The target is a bacterial protein annotated as a large polyvalent protein associated domain-containing protein, possibly just one domain of it. Its site is mostly loops, with two tryptophans and a short stretch rich in charged residues.

Target sequence: MEVKLTYKGMDSWSRPVYEDENGTLWKDVDPRKHREPDLCTSVYNAFDGEPDTNMKYMNKYEYAELVFIPERVTW

The starting design is a helical, 85-residue minibinder: SRELREEFEEAAREFDDPRIRRIIEDLLRRIEEALRRMSREELLAFLEDEAFDARDEAKAIARDRKQVARAFRDLYQRVERILSQ

Computed backbone of the complex, before any changes:
């Protein structure tokens, strides 16, 4: 399964925020260059929302291939 | 280096809390020590990890967590640029 993540900007806590094809916002809560992305949904799907559910604990995404558009934004 | 010290002093001046200033000063000390021991690639990864941890430490005590998040990322980016060239 491929998940296309379009960069939407940095939130107020300097976390990169992406939108998937379904309109779900995902925050990278560990945007270090040498670390794997650590993506969480956002409370109420709000741009400045607190991180909610981590993708790595969701069965739907267990084998997902992430495509960052135009590229992964790091710290 | 003089450039590094200037960046850390500027970052520290943004905060009145002496505990946050100390976190920033300790980060500088750790980077200066690492400069003597690490290759550039190792140093850049070390910088990123140490700055990220320092940010989390400062966030735990700060009243303005947004200010901390912005300031430490800005500091990391400036220092990373200096250490890269």
């Amino acid at each position: 399964m491929e998940v296309k993540l379009t960069y939407k900007g940095m939130d107020s806590w300097s976390r990169p925020v992406y939108e998937d094809e379904n309109g779900t916002l995902w925050k990278d809560v560990d945007p270090r260059k040498h670390r794997e992305p650590d993506l969480c949904t956002s409370v109420y799907n709000a741009f400045d929302g607190e991180p909610d559910t981590n993708m790595k604990y969701m069965n739907k995404y267990e084998y997902a291939e992430l495509v960052f558009i135009p590229e992964r934004v790091t710290w | 280096s003089r450039e590094l010290r200037e960046e850390f002093e500027e970052a520290a001046r943004e905060f009145d809390d002496p505990r946050i200033r100390r976190i920033i000063e300790d980060l500088l000390r750790r980077i200066e020590e690492a400069l003597r021991r690490m290759s550039r690639e190792e140093l850049l990864a070390f910088l990123e990890d140490e700055a990220f941890d320092a940010r989390d430490e400062a966030k735990a005590i700060a009243r303005d967590r947004k200010q901390v998040a912005r300031a430490f990322r800005d500091l990391y980016q400036r220092v990373e640029r200096i250490l890269s060239q």

Every structure here is computed rather than measured, as is every gain, loss or tie in binding.

At the start, binder helix 3 meets the target loop from Asp30 to His34, helix 4 covers target Ser12 and Trp13, and both helices rest against target Trp75. Each round makes substitutions in the current lead, meaning the best binder so far.

## Round 1: Glu48→Gln + Arg70→Ser

Glu48 lies along target Arg32, Lys33 and His34, hydrogen bonding to the Lys33 backbone and to His34. Binder Arg70 only grazes target Ser14. The predicted effect on binding is unfavorable, so the starting design stays.

Gln48 keeps the backbone bond and adds one to target Trp75, but loses His34. A carboxylate may suit this basic loop better than an amide, though neither substitution is tested alone.

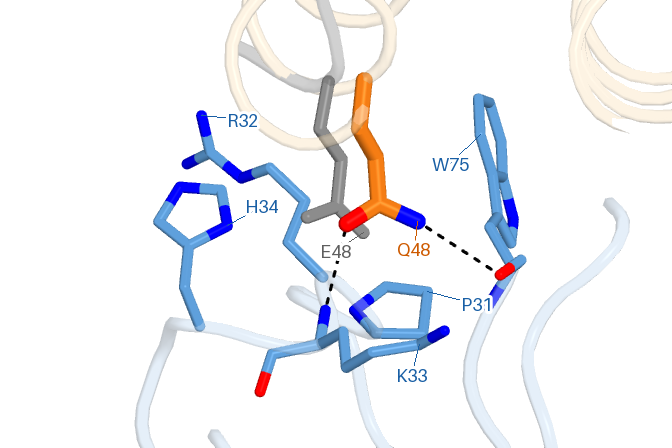
Glu48→Gln, with the old side chain gray, the new one orange, and target Pro31 to His34 and Trp75 blue. Dashes in these pictures mark polar contacts in a single prediction; the text counts only contacts that most of the models share.

## Round 2: Phe52→Met

Phe52 sits against target Asp30, Pro31, Arg32 and Trp75. If we introduce methionine, we can expect much looser binding, and it is dropped. No reliable bound arrangement emerges. A flexible chain probably cannot replace a flat ring against proline and tryptophan.

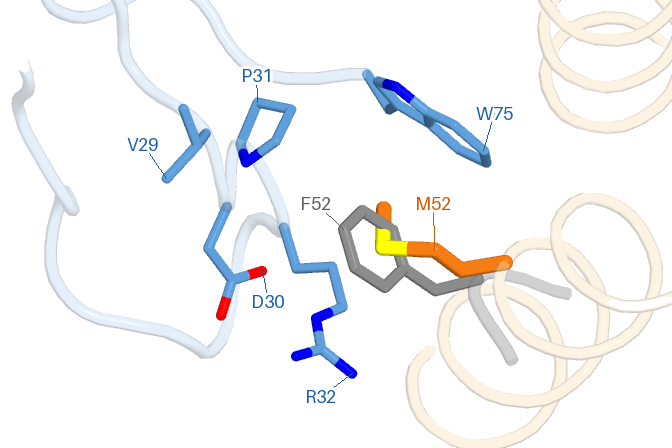
Phe52→Met beside target Val29 to Arg32 and Trp75.

## Round 3: Phe52→Trp + Arg65→Pro + Lys66→Gln

Phe52 spans the target's Pro31 loop and Trp75, Arg65 brushes target Trp13, and Lys66 covers target Ser12 and Trp13. Following these substitutions, the binder is predicted to bind more strongly, and it becomes the current lead.

All three keep their partners, and binder Glu48 now reaches target Trp75. The larger indole plausibly fills the site better, but the credit cannot be divided.

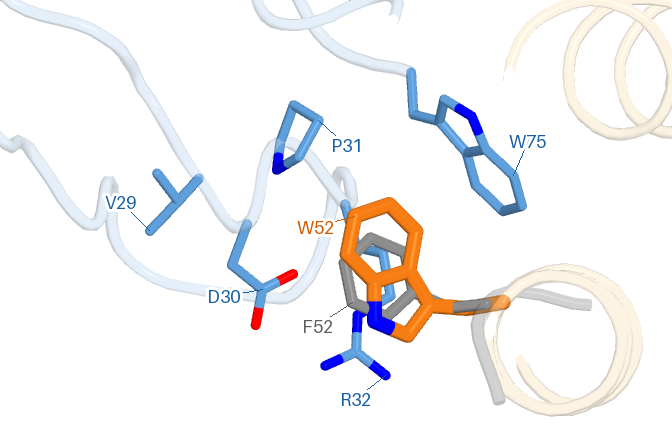
Phe52→Trp with target Val29 to Arg32 and Trp75.

## Round 4: Arg73→Val + Tyr76→Asn + Glu80→Lys

Arg73 contacts target Met10 and Trp75. Tyr76 touches target Trp75 and hydrogen bonds to target Lys33, with which Glu80 forms a salt bridge. In the modelled complex, this variant reduces affinity, so it is set aside.

Both links to target Lys33 go, as do the Met10 contact and binder Glu48's contact with Trp75. Lys80 gains a bond to the target's Trp75 backbone, apparently too little to offset shorter side chains and a reversed charge.

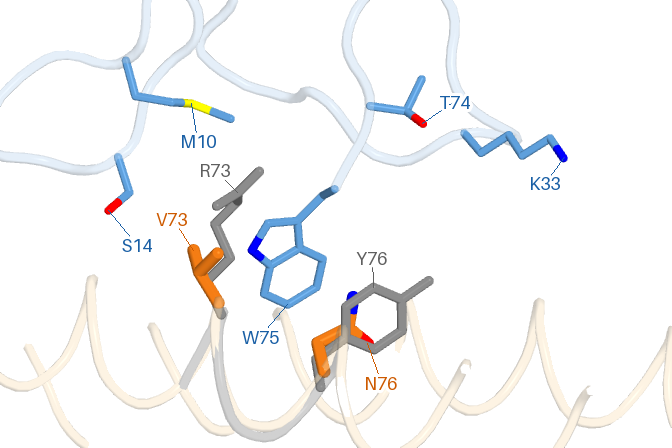
Arg73→Val + Tyr76→Asn near target Met10, Lys33 and Trp75.

## Round 5: Arg73→Asn

Arg73, resting on target Met10 and Trp75, now changes alone. With asparagine, the modelled complex seems more loosely bound, and arginine stays.

Asn73 keeps Trp75 but loses Met10, and new contacts from binder Glu48 and Gln77 do not compensate. This position probably needs reach and hydrocarbon surface.

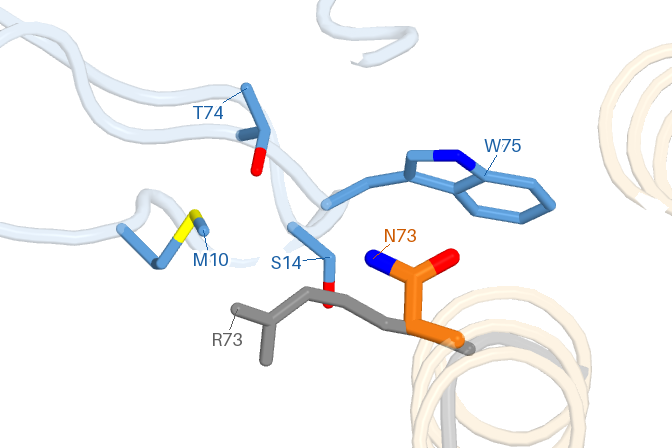
Arg73→Asn near target Met10, Ser14, Thr74 and Trp75.

## Round 6: Trp52→Leu + Gln66→Arg

Trp52 lies against target Asp30 to Arg32 and Trp75, and Gln66 against target Ser12 and Trp13. The pair greatly weakens predicted binding and is discarded.

The binder can no longer be placed with confidence. The resemblance to round 2 points to the missing ring, although Arg66 may contribute.

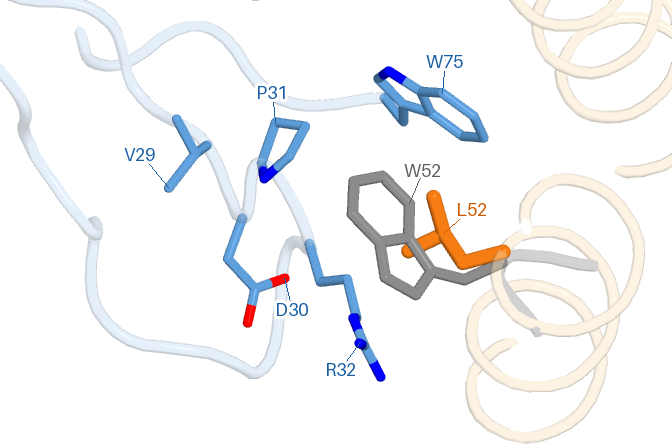
Trp52→Leu beside target Val29 to Arg32 and Trp75.

## Round 7: Ala45→Arg + Asp74→Glu

Ala45 hardly reaches target His34, and Asp74 has no lasting target contact. The computed effect on binding is favorable, and both substitutions join the current lead.

Arg45 now lies against target His34, while Glu74 stays off the interface. Extra coverage of the histidine is the likelier cause, though it is not isolated.

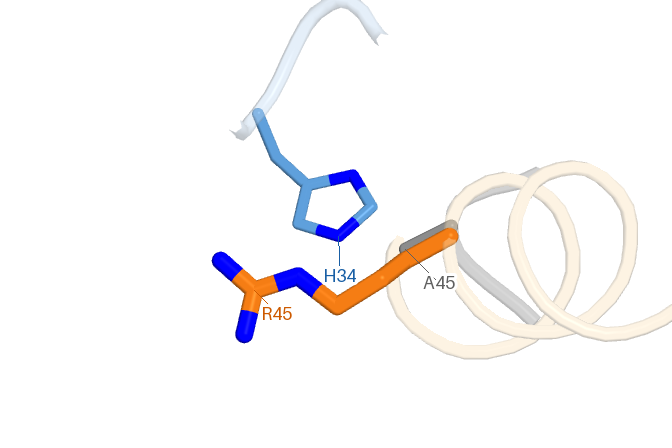
Ala45→Arg next to target His34.

## Round 8: Glu10→Arg

Glu10 is on binder helix 1, outside the interface. If we reverse its charge, we can expect roughly steady binding, so the current lead stands. Arg10 finds no target partner either, which probably explains the tie.

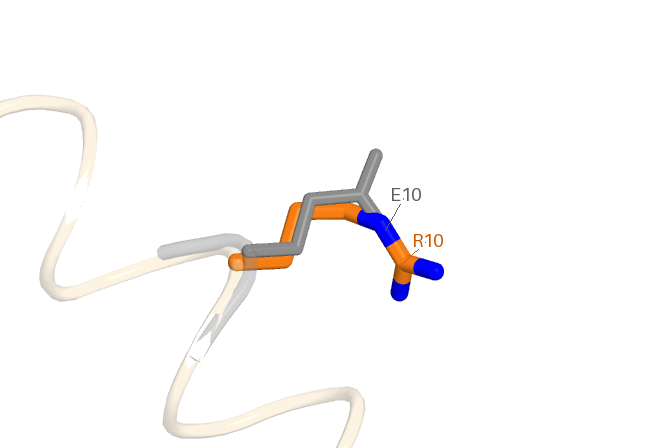
Glu10→Arg, with no target residue close enough to draw.

## Round 9: Trp52→Phe + Asp53→Glu

Trp52 here touches target Val29 to Arg32 and Trp75, while Asp53 makes no consistent contact. Following this pair, the binder is predicted to bind far more weakly, and neither is kept.

Phe52 holds target Pro31, Arg32 and Trp75 but loses Val29 and Asp30. Together with round 3, this suggests the larger ring matters, though Glu53 may share the blame.

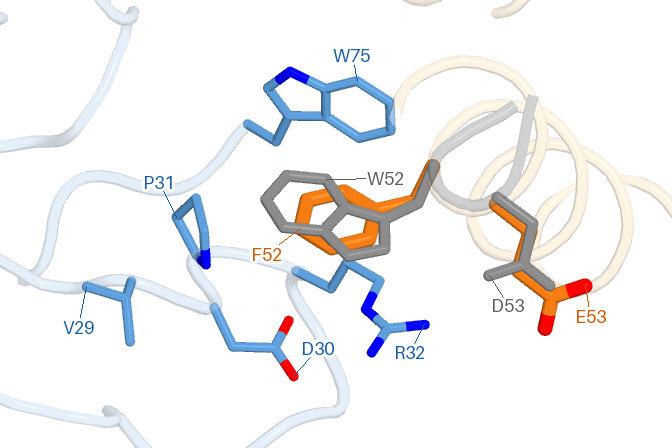
Trp52→Phe + Asp53→Glu with target Val29 to Arg32 and Trp75.

## Round 10: Arg55→Lys

Arg55, on helix 3, skims target Trp13 and Trp75. In the modelled complex, lysine is an affinity-enhancing change, and it is carried forward.

Lys55 only grazes Trp75, while binder Gln77 gains a hydrogen bond to that target residue's backbone. The benefit may be indirect, with a slimmer side chain letting the helices settle.

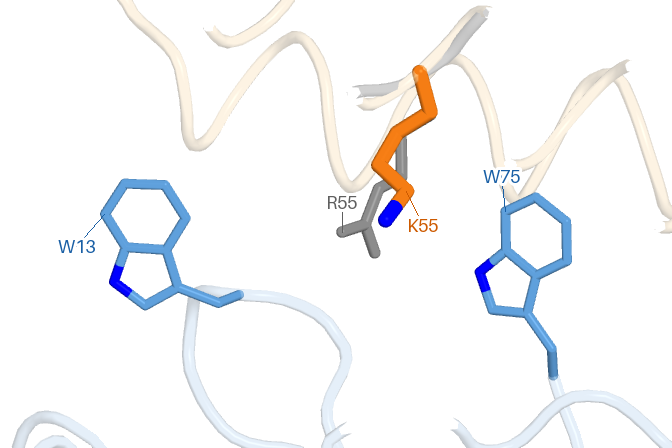
Arg55→Lys near target Trp13 and Trp75.

## Round 11: Arg70→Lys + Arg73→Met + Tyr76→Phe

Arg70 brushes target Ser14, while Arg73 and Tyr76 rest on target Trp75. With all three replaced, the modelled complex seems about as tightly bound, and the current lead is unchanged.

Met73 and Phe76 still cover target Trp75, and Met73 adds Ser14. Binder Lys55 and Gln77 also lean on Trp75, though Gln77 loses its hydrogen bond. Nonpolar surface may matter more than polar tips at 73 and 76.

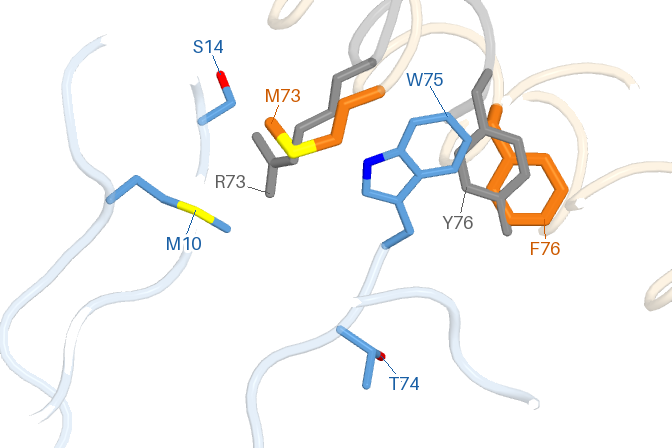
Arg73→Met + Tyr76→Phe near target Met10, Ser14 and Trp75.

## Round 12: Glu10→Arg + Ser39→Pro

Neither Glu10 nor Ser39, in a binder loop, engages the target. The pair has essentially no effect on predicted binding and is not adopted. Both new residues stay off the interface, and the loop seems to tolerate proline.

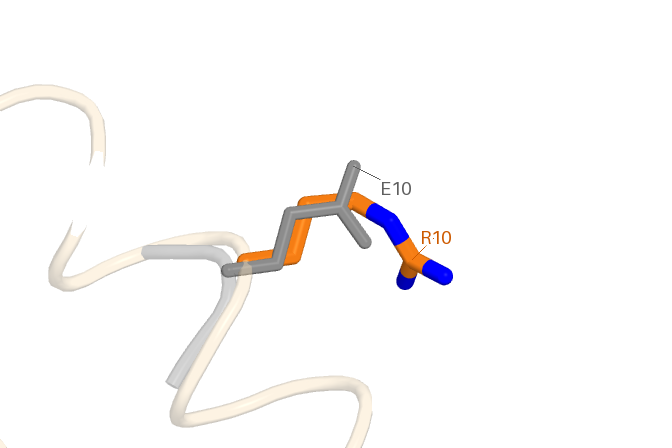
Glu10→Arg, with no target residue within drawing range.

## Round 13: Pro65→Ile + Gln66→His + Ala69→Leu

All three original residues contact target Trp13, and Gln66 also touches target Ser12. If we introduce this set, we can expect looser binding, so it is dropped.

His66 bonds to the target's Ser12 backbone but leaves Trp13. Binder Gln77 loses its hydrogen bond, although Asp49 gains a salt bridge to target Arg35 and Glu48 adds packing against target His34. The extra bulk may shift how the binder sits.

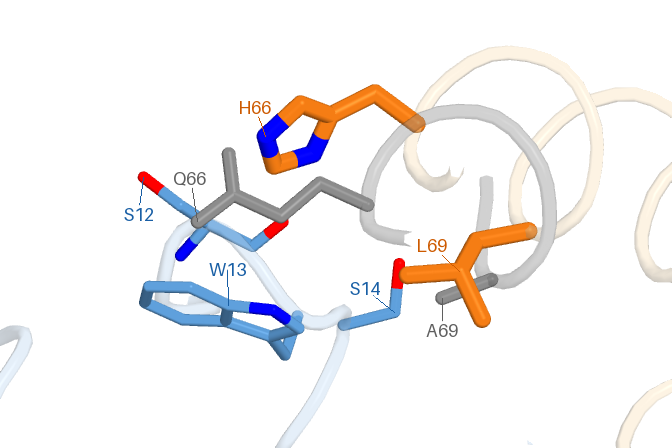
Gln66→His + Ala69→Leu beside target Ser12, Trp13 and Ser14.

## Round 14: Ala12→Leu

Binder Ala12, on helix 1, has no regular target partner. Following the substitution, the binder is predicted to bind about as strongly as before, and alanine stays. Leu12 likewise seems too remote to matter.

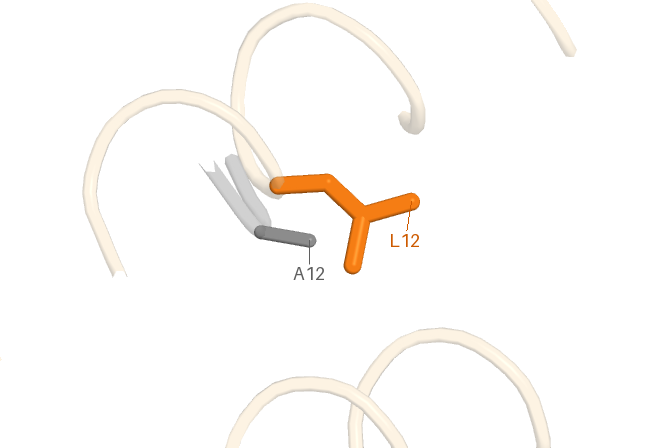
Ala12→Leu, with no target residue near enough to show.

## Round 15: Glu48→Phe + Trp52→Met + Gln77→Met

Glu48 hydrogen bonds to target His34 and the Lys33 backbone, Trp52 covers target Asp30 to Arg32 and Trp75, and Gln77 bonds to the target's Trp75 backbone. This variant sharply reduces computed affinity and is discarded.

There is no trustworthy complex to inspect. Met52 was already very damaging alone, and removing two polar side chains probably adds to the cost.

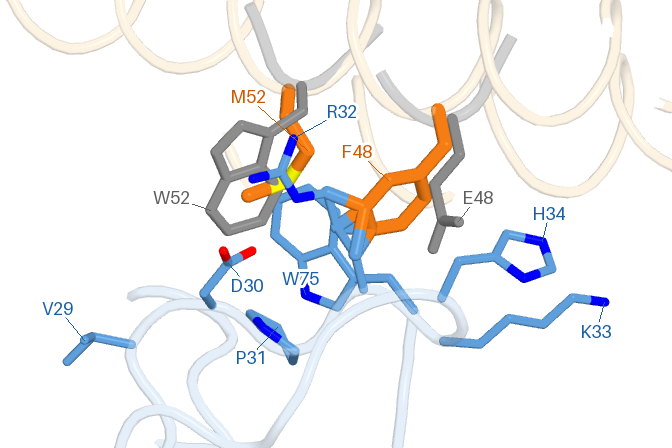
Glu48→Phe + Trp52→Met with target Val29 to His34 and Trp75.

## Round 16: Ala69→Asp

The methyl group of Ala69 sits against target Trp13. With aspartate, the modelled complex seems more loosely bound, so alanine is retained.

Asp69 still touches Trp13, and binder Glu48 gains packing against target His34. Pressing a larger, charged group against an indole likely costs both room and hydration.

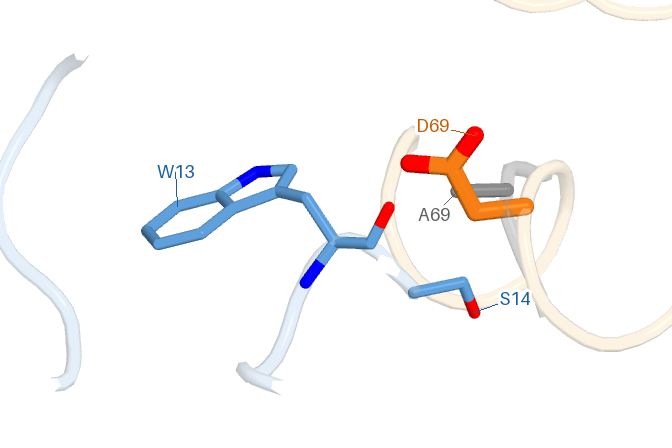
Ala69→Asp next to target Trp13 and Ser14.

## Round 17: Trp52→His + Arg73→Trp

Trp52 holds the target's Pro31 loop, and both original residues contact target Trp75. The pair severely weakens predicted binding and is not kept.

The binder docks differently. His52 moves to target Trp13, while Trp73 touches target Trp13, Arg15, Val29 and Trp75. Each makes a hydrogen bond, but these new contacts apparently cannot replace the original fit.

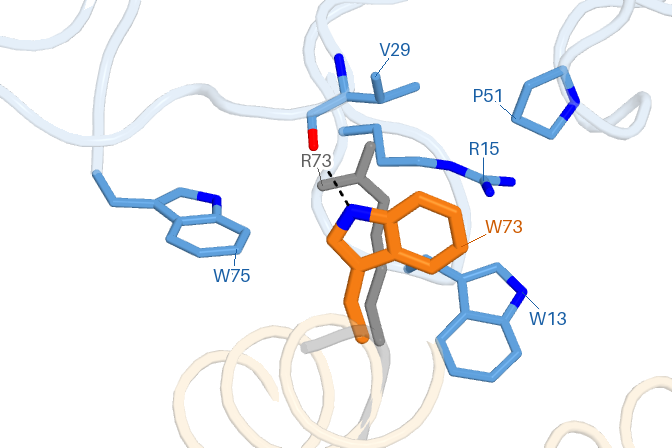
Arg73→Trp, with the old binder overlaid on the new pose, among target Trp13, Arg15, Val29, Pro51 and Trp75.

## Round 18: Leu35→Ala + Glu57→Gln

Leu35 on helix 2 and Glu57 on helix 3 make no stable target contact. The predicted effect on binding is essentially null, and the current lead stands. Neither replacement engages the target, which likely explains the result.

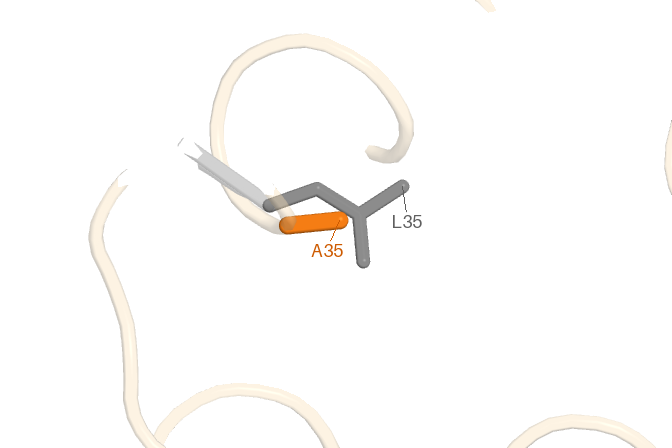
Leu35→Ala, with no target residue close enough to appear.

## What this target wants from a binder

The best design is the one from round 10: SRELREEFEEAAREFDDPRIRRIIEDLLRRIEEALRRMSREELLRFLEDEAWDAKDEAKAIARDPQQVARAFRELYQRVERILSQ

It carries Ala45→Arg + Phe52→Trp + Arg55→Lys + Arg65→Pro + Lys66→Gln + Asp74→Glu. Its predicted binding is far better than the start's, and its interface is confidently modelled.

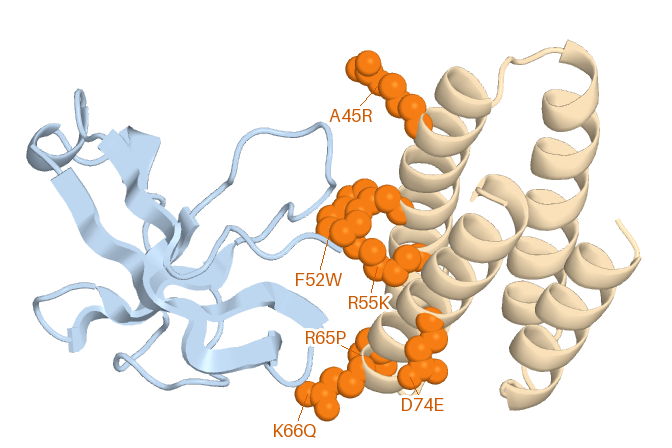
The final complex, with the target pale blue, the binder pale orange and side chains that differ from the start as orange spheres.

Above all, the predictions favor a large aromatic at binder position 52, ideally tryptophan, spanning target Asp30 to Arg32 and Trp75. They favor acidic residues at 48, 49 and 80 facing target Arg32, Lys33 and His34, probably helped by binder Arg45.

Around target Trp75, they favor a long, flexible side chain at 73, an aromatic at 76, and lysine over arginine at 55. Against target Trp13, they favor a small nonpolar residue at 69, accompanied in the best design by Pro65 and Gln66.

The changes to avoid, on these predictions, are shrinking 52, shortening 73, removing the acids facing the basic loop, and adding charge or, probably, bulk at 69. Rounds confined to positions outside the interface make little computed difference.